# A nanobody against a Bacillaceae DUF3006 protein

The binder covers several strands of its target, a DUF3006 domain-containing protein from Bacillaceae, along with adjoining loops and a short stretch of helix. This surface mixes leucine, proline and phenylalanine side chains with charged groups and exposed backbone.

Target sequence: MNKYRLDRFEGTFAILVHEEAGGNELPVLKERLVASAKPGDILIIDFDSMGSLKHVEILPEVKKMENA

Starting nanobody: QVQLVESGGGSVQAGGSLRLSCAASGTISSIYLMGWFRQAPGKEREGVAALEVGDGDSYYADSVKGRFTVSLDNAKNTVYLQMNSLKPEDTALYYCAATTLYRDSSGRPQRIVYWGQGTQVTVSA

Co-folded model of the target and the binder:
Amino acid sequence: MNKYRLDRFEGTFAILVHEEAGGNELPVLKERLVASAKPGDILIIDFDSMGSLKHVEILPEVKKMENA
Amino acid sequence: QVQLVESGGGSVQAGGSLRLSCAASGTISSIYLMGWFRQAPGKEREGVAALEVGDGDSYYADSVKGRFTVSLDNAKNTVYLQMNSLKPEDTALYYCAATTLYRDSSGRPQRIVYWGQGTQVTVSA
């Protein structure tokens, strides 16, 4: 399972940030996310073995990882 | 690795048409989504059109719906953006993006995006 932060919408795309991969941005179609997703949400996304979106879930309030 | 090369940009008068091309090379069998973004000076980037490679479904931003059409030529691995009824507000740098399958060190499927360098479109009043 992969954690992404929904950063913003850009036209027909939602821009996700994969924080564990150096903050790289990943555009996905808005229509492939749950309708209630908003900027700031943490999403759990699974891709199938072919790379297609398999599962999208909004995490409820997620505490930050506390390292250091 | 995927390389994307855009072409077809230029200058046109309002009401005119242009067709942009985005040719993909490299490990192209892994591409699932191709799209077009644009950005004008002083404005936020906007994703204007997208095509899902498998199903052939296309998606458009409201600002271009009915005027722009995205299509795919599978034989050439090239996505096109047909832009009709162009307006001065369509002036921007247009670039394509492709999302691909990437497997991390644990073999889990991930998506990664590749970007083209962009092609300028200028629409004069």

Every structure and binding outcome described here is computed, not measured. Numbering runs sequentially along each chain and follows no antibody scheme. Each variant makes replacements in the baseline, the best binder so far, and is compared with it.

## The binding loops over the target's strands

Problem: Is T99K/P109S predicted to enhance binding, harm it or leave it unchanged?

Solution: It is predicted to be strongly detrimental. In the baseline's CDR3, T99 grazes target L26 and P27, and P109 grazes target N2 and F47. The variant has no reliable pose. Lysine's charge may suit that nonpolar patch poorly, though its effect cannot be separated from the loss of proline.

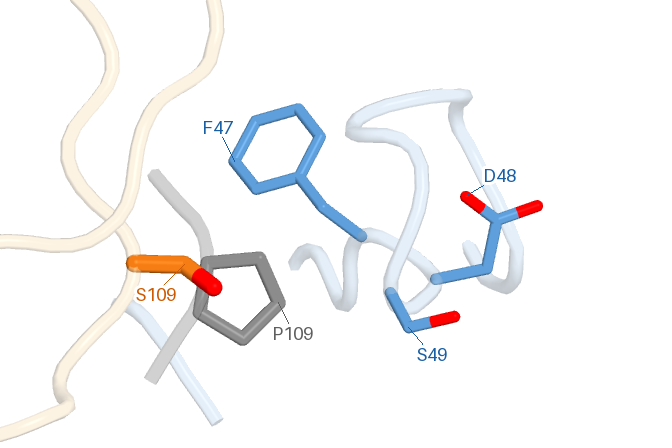
P109S on the baseline pose near target F47, D48 and S49, with the old side chain gray, the new one orange and target residues blue. These views use one predicted model apiece and draw its polar contacts as dashes; the discussion ignores those that don't recur across predictions.

Problem: With L33Y/Y59E/R111V, would the binder hold the target more firmly?

Solution: No, far less firmly in the prediction, which cannot place it with confidence. Binder L33 and Y59 normally meet target L29, with Y59 also hydrogen-bonding to target R32. Binder R111 lies against target L26 and F47 and bonds to the G51 backbone. Disturbing any of these could be costly.

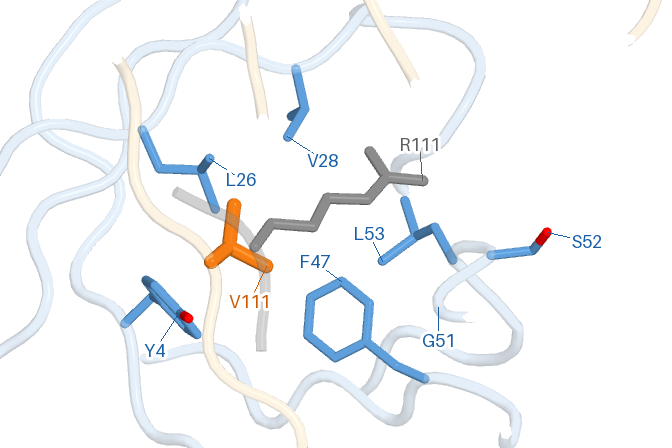
R111V beside target L26, F47 and G51.

Problem: What is the expected outcome of G35D/Y59R relative to the baseline?

Solution: Binding is likely much impaired, and the new contacts are uncertain. Binder G35 sits at the edge of target F13, where aspartate may bury a charge. Y59R could meanwhile turn a hydrogen bond with target R32 into repulsion.

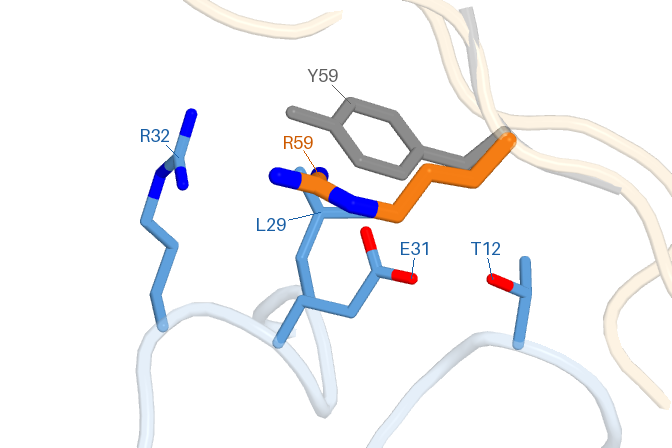
Y59R on the baseline pose near target L29, E31 and R32.

Problem: Is R103Y/V113T enhancing, neutral or detrimental?

Solution: It is computed to be detrimental, with no dependable pose. Binder R103 only brushes target S49, while binder V113 rests on target P27. Threonine keeps valine's shape but adds a hydroxyl, which may be a poorer partner for proline's nonpolar ring.

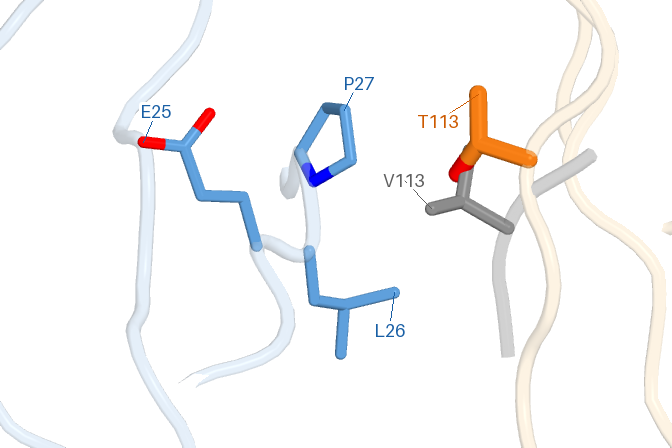
V113T beside target E25, L26 and P27.

Problem: Would T99R/P109V give a firmer hold?

Solution: No, the predicted hold is far weaker, and the binder's placement is unclear. Both original residues touch the target only lightly. Like lysine earlier, arginine would bring a long, charged side chain toward target L26 and P27, but both variants also remove binder P109, so either change could be responsible.

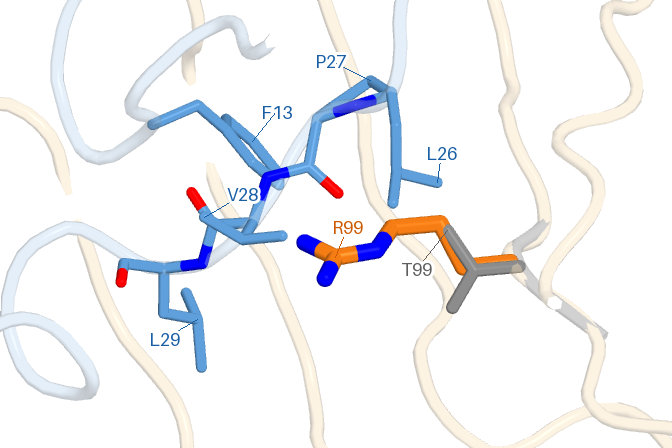
T99R on the baseline pose near target L26, P27 and L29.

## CDR1 and CDR3 around target P27 and the M50 loop

Problem: How is Y32N/L33T expected to compare with the baseline?

Solution: Binding is likely improved, and both replacements are carried forward. Binder Y32 lies against target M50 and G51, whereas N32 hydrogen-bonds to the M50 backbone. Binder T33 keeps little of leucine's contact with target L29, which binder A50 now meets. A short amide may suit the exposed loop backbone better than a ring does.

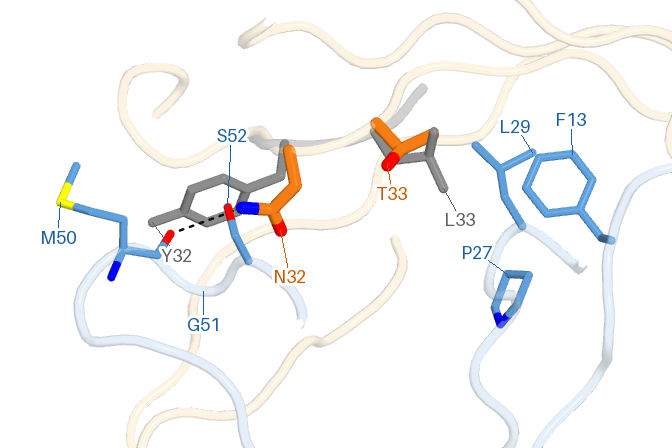
Y32N/L33T with target L29, M50 and G51.

Problem: What effect does T99I/L101A have on predicted affinity?

Solution: It enhances predicted affinity, and this variant becomes the baseline. Binder I99 settles against target P27, which threonine hardly reaches, plausibly a better nonpolar match. Binder A101 keeps target M50 but gives up G51. Binder N32 now touches that glycine and bonds to target S52, while binder R103 loses a hydrogen bond to the target's S49 backbone.

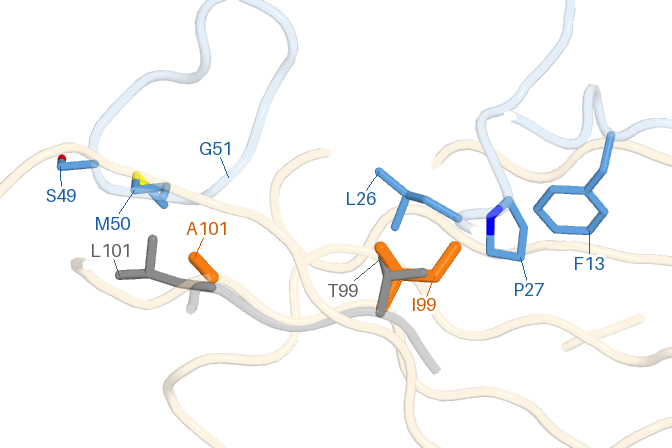
T99I/L101A with target P27, M50 and G51.

Problem: Would the binder grip more tightly with T33F/R111L/V113W?

Solution: No, it is predicted to grip far less tightly, with no trustworthy pose. Leucine's side chain cannot hydrogen-bond to the backbone of target G51 as binder R111 does. The two new rings may also crowd target L29 and P27.

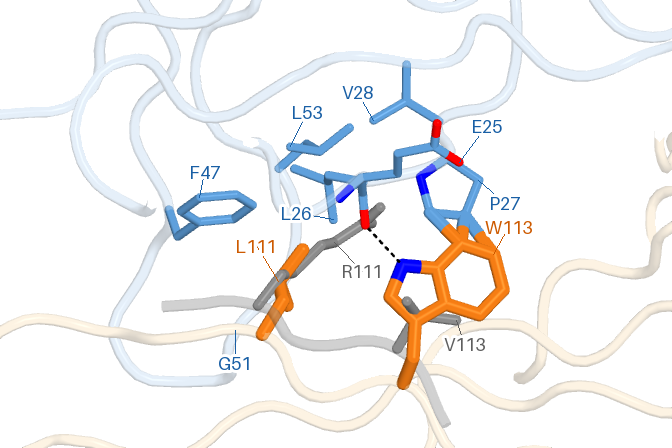
R111L/V113W with target L26, P27, F47 and G51.

Problem: What binding outcome is expected from A101Q/Q110H?

Solution: Binding is likely much impaired. Binder position 101 shifts its contact from target M50 to G51, and H110 loses glutamine's hydrogen bond to target N2. Binder P109 also leaves target D48 and S49, and binder A50 leaves target L29, suggesting a disturbance that spreads beyond the replaced residues.

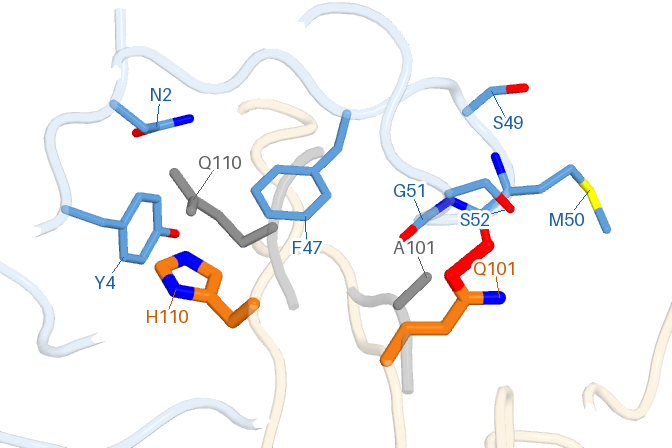
A101Q/Q110H with target N2, M50 and G51.

Problem: Does N32S/R111Y/I112T help binding, hurt it or make no difference?

Solution: It hurts predicted binding. Binder Y111 keeps target L26 and F47, adds I45 and L53, and bonds to the backbone of D46 and F47 instead of G51. Binder S32 bonds to target G51 instead of M50 and S52, and binder T112 stays peripheral. Binder A101 and P109 lose their contacts along target D48 to M50, which may outweigh the gains.

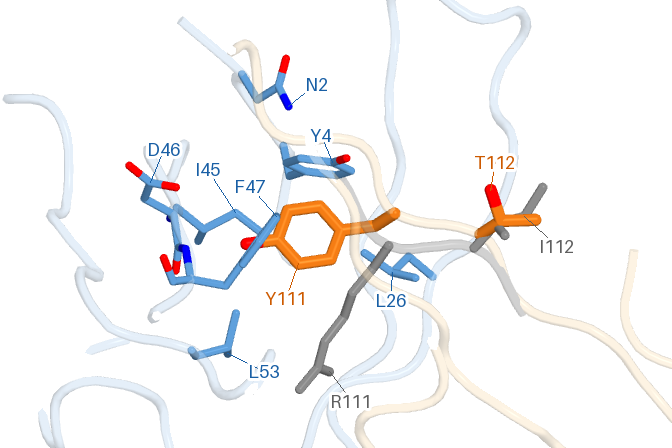
R111Y/I112T with target L26, I45, D46, F47 and L53.

## CDR2 beside target L29 and R32

Problem: With A50S/E52S/D57P, would the hold be firmer?

Solution: No, it is modelled as far weaker, and no clear arrangement emerges. Binder A50 contacts target F13 and L29, while binder E52 touches L29 and forms a salt bridge with target R32. Serines would add polarity at the first site and remove charge at the second. D57P, on the fringe of that arginine, may distort CDR2.

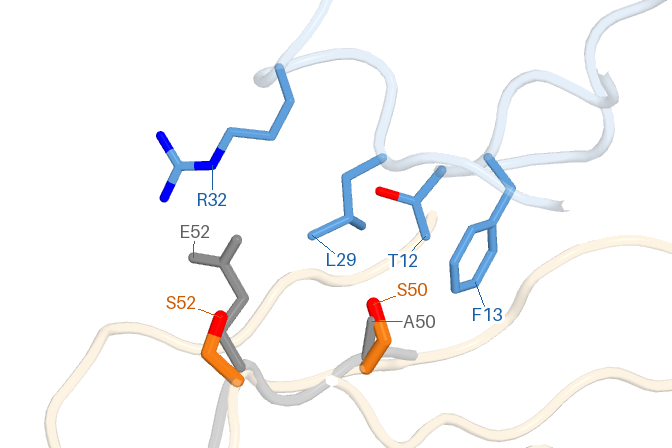
A50S/E52S on the baseline pose near target F13, L29 and R32.

Problem: How should E52F/D55W fare against the baseline?

Solution: It is expected to bind much worse. Binder E52 and D55 both form salt bridges with target R32, and neither ring supplies a negative charge. Lost charge pairing is a plausible cause, though the variant's pose is too uncertain to confirm it.

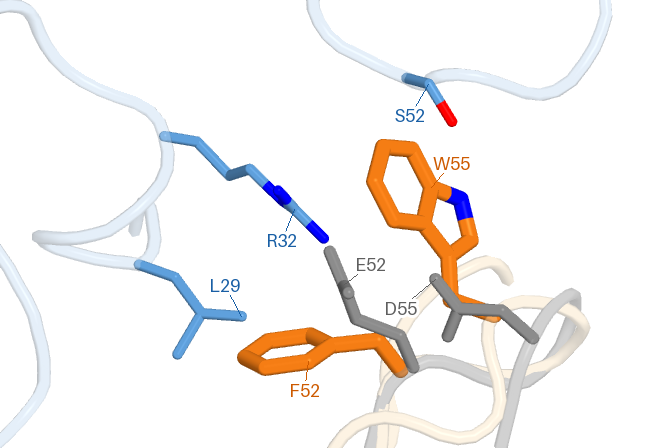
E52F/D55W on the baseline pose near target L29, R32 and S52.

## CDR3 near target F47, and the neighboring loops

Problem: Is Q110N/R111N/I112T favorable, neutral or unfavorable?

Solution: It is predicted to be favorable, and all three replacements join the baseline. Binder N110 keeps the hydrogen bond to target N2, adds one to Y4 and rests on F47. Binder N111 retains arginine's contacts with target L26, F47 and the G51 backbone, and also nestles against that glycine. Binder T112 still only skims target L26. The short amides may fit closely enough to offset a lost salt bridge between binder D55 and target R32.

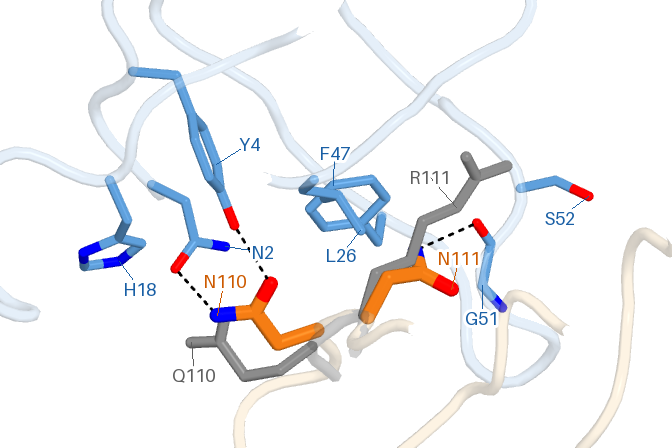
Q110N/R111N with target N2, Y4, L26, F47 and G51.

Problem: Would A101Y/T112L make the binder hold on more firmly?

Solution: No, less firmly, according to the prediction. Binder Y101 keeps target M50 and adds G51, whose backbone gains a hydrogen bond from binder N32. Binder L112 remains at the margin of target L26. These contacts do not explain the decline.

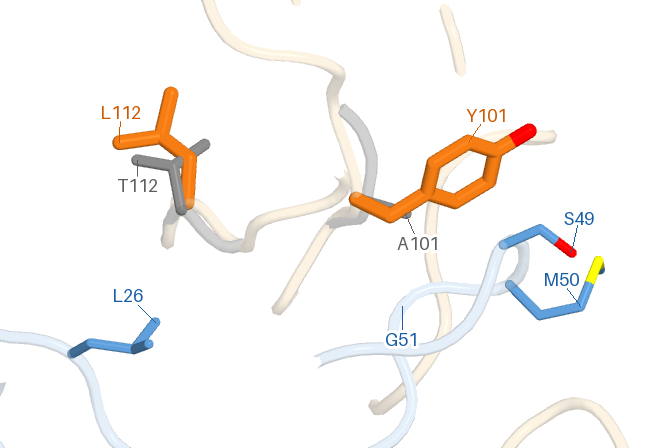
A101Y/T112L with target L26, M50 and G51.

Problem: What is the likely result of A50V/E52Y/N111V?

Solution: Predicted binding is greatly impaired, with no credible pose. The new side chains cannot reproduce binder E52's salt bridge to target R32 or binder N111's hydrogen bond to target G51. Valine may also be too bulky for alanine's place between target F13 and L29.

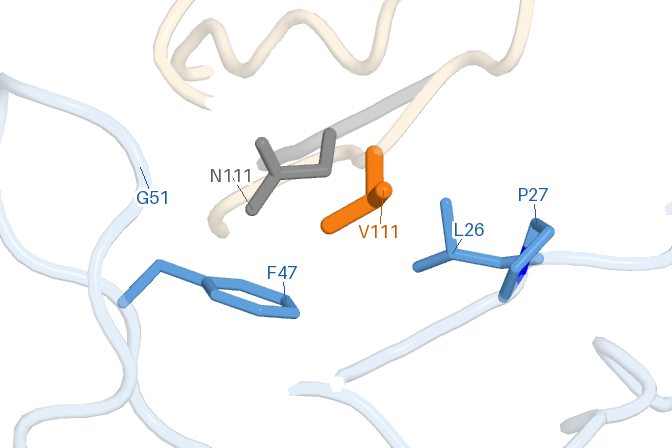
N111V on the baseline pose near target L26, F47 and G51.

Problem: Does N32D/P109L/N111A raise, lower or preserve affinity?

Solution: It lowers computed affinity. Binder D32 trades the backbone bond at target M50 for a salt bridge to target R32. Binder L109 keeps target F47 but exchanges D48 and S49 for N2 and G51, while binder A111 retains only target L26. Binder I99, A101 and N110 lose packing too, suggesting that CDR3 sits less snugly.

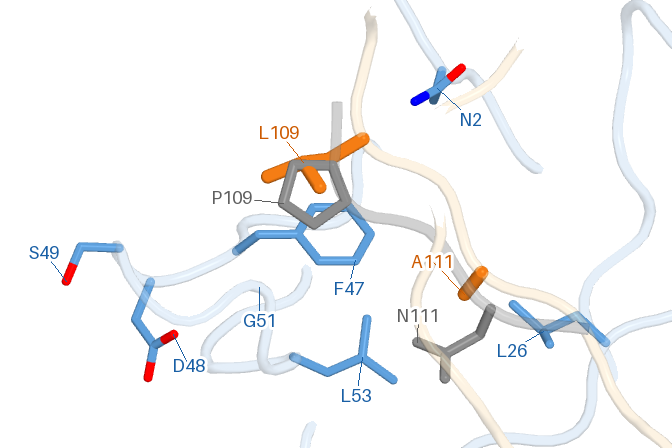
P109L/N111A with target N2, L26, F47 and G51.

## Target P27, L29 and their surroundings

Problem: Would I99L/V113W strengthen the binder's grip?

Solution: No, the modelled grip is far weaker and its geometry unresolved. Binder I99 and V113 both rest on target P27. Tryptophan may overfill this site, as its earlier appearance also suggests, but it is never tested alone.

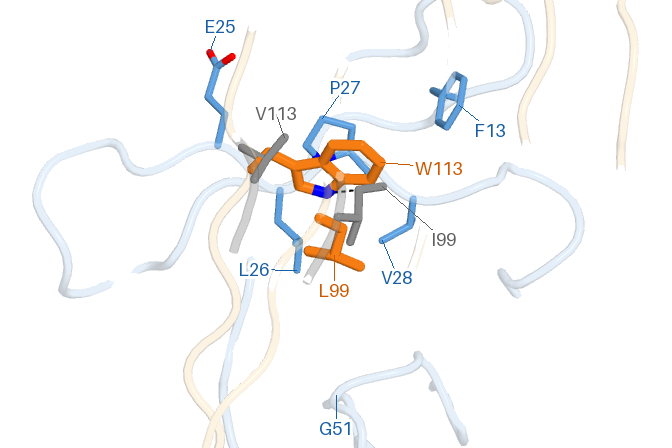
I99L/V113W with target F13, L26 and P27.

Problem: Where is G35L/E52I/N111Y expected to stand against the baseline?

Solution: It is predicted to fall far below, without a convincing pose. Leucine adds bulk beside target F13, and isoleucine removes the charge facing target R32. Tyrosine may upset the close fit of binder N111 against target G51.

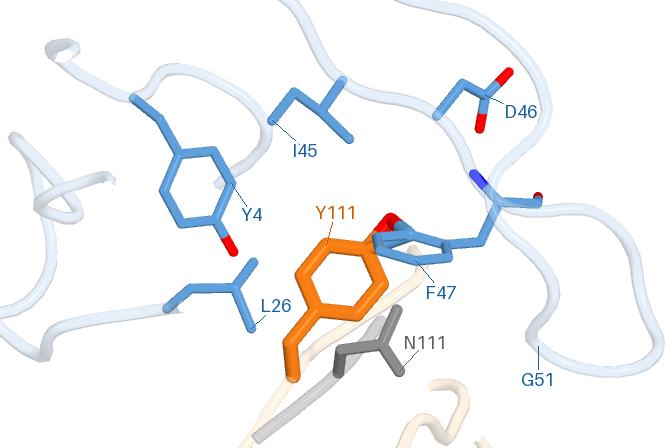
N111Y beside target L26, F47 and G51.

Problem: Is the effect of E52W/N110F enhancing, neutral or detrimental?

Solution: The predicted effect is detrimental. Binder W52 lies against target L29, R32 and S52 without glutamate's salt bridge, although binder D55 regains its own. Binder F110 loses the hydrogen bonds to target N2 and Y4 and scarcely reaches F47. The added bulk seems a poor substitute for these polar contacts.

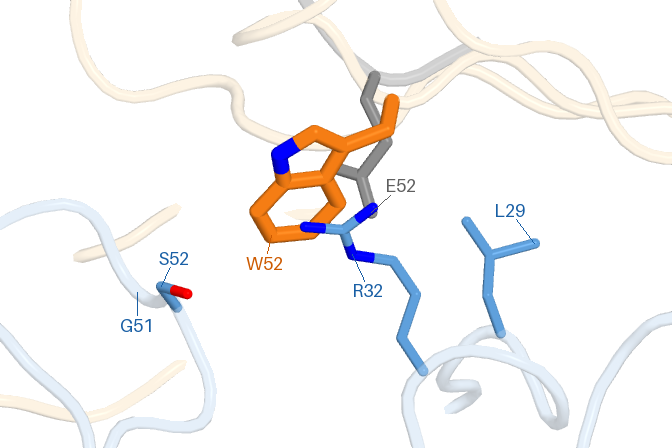
E52W beside target L29, R32 and S52.

## The whole interface

The best design carries Y32N/L33T/T99I/L101A/Q110N/R111N/I112T. It is predicted to bind far better than the starting nanobody, and its interface is modelled with confidence.

Final sequence: QVQLVESGGGSVQAGGSLRLSCAASGTISSINTMGWFRQAPGKEREGVAALEVGDGDSYYADSVKGRFTVSLDNAKNTVYLQMNSLKPEDTALYYCAAITAYRDSSGRPNNTVYWGQGTQVTVSA

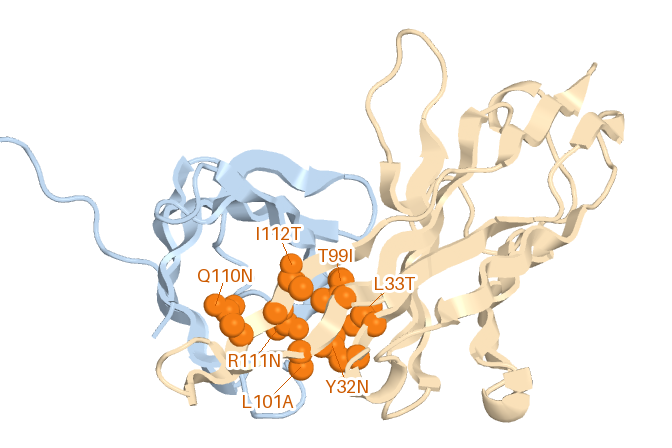
The final complex, with the target pale blue, the binder pale orange and side chains that differ from the start as orange spheres.

What does this target want from a binder? Because replacements always come in groups, the preferences at single positions are inferences. The predictions favor nonpolar cover for target F13, P27 and L29, supplied by binder F37, a small A50, branched I99 and V113, and W115. Target R32 is best served by an acidic side chain at binder position 52 and a hydrogen-bonding tyrosine at 59. In the framework, which is never varied, binder R45 pairs with target E10 and E25, and binder G47 makes backbone hydrogen bonds with target E10 and T12.

Around target N2, Y4 and the stretch from F47 to G51, the predictions favor compact residues: hydrogen-bonding asparagines at binder positions 32, 110 and 111, alanine at 101 and proline at 109. They disfavor variants that put positive charge at binder position 99, add bulk at 35, 101 or 113, remove the acid at 52, or place nonpolar or aromatic side chains at 110 or 111.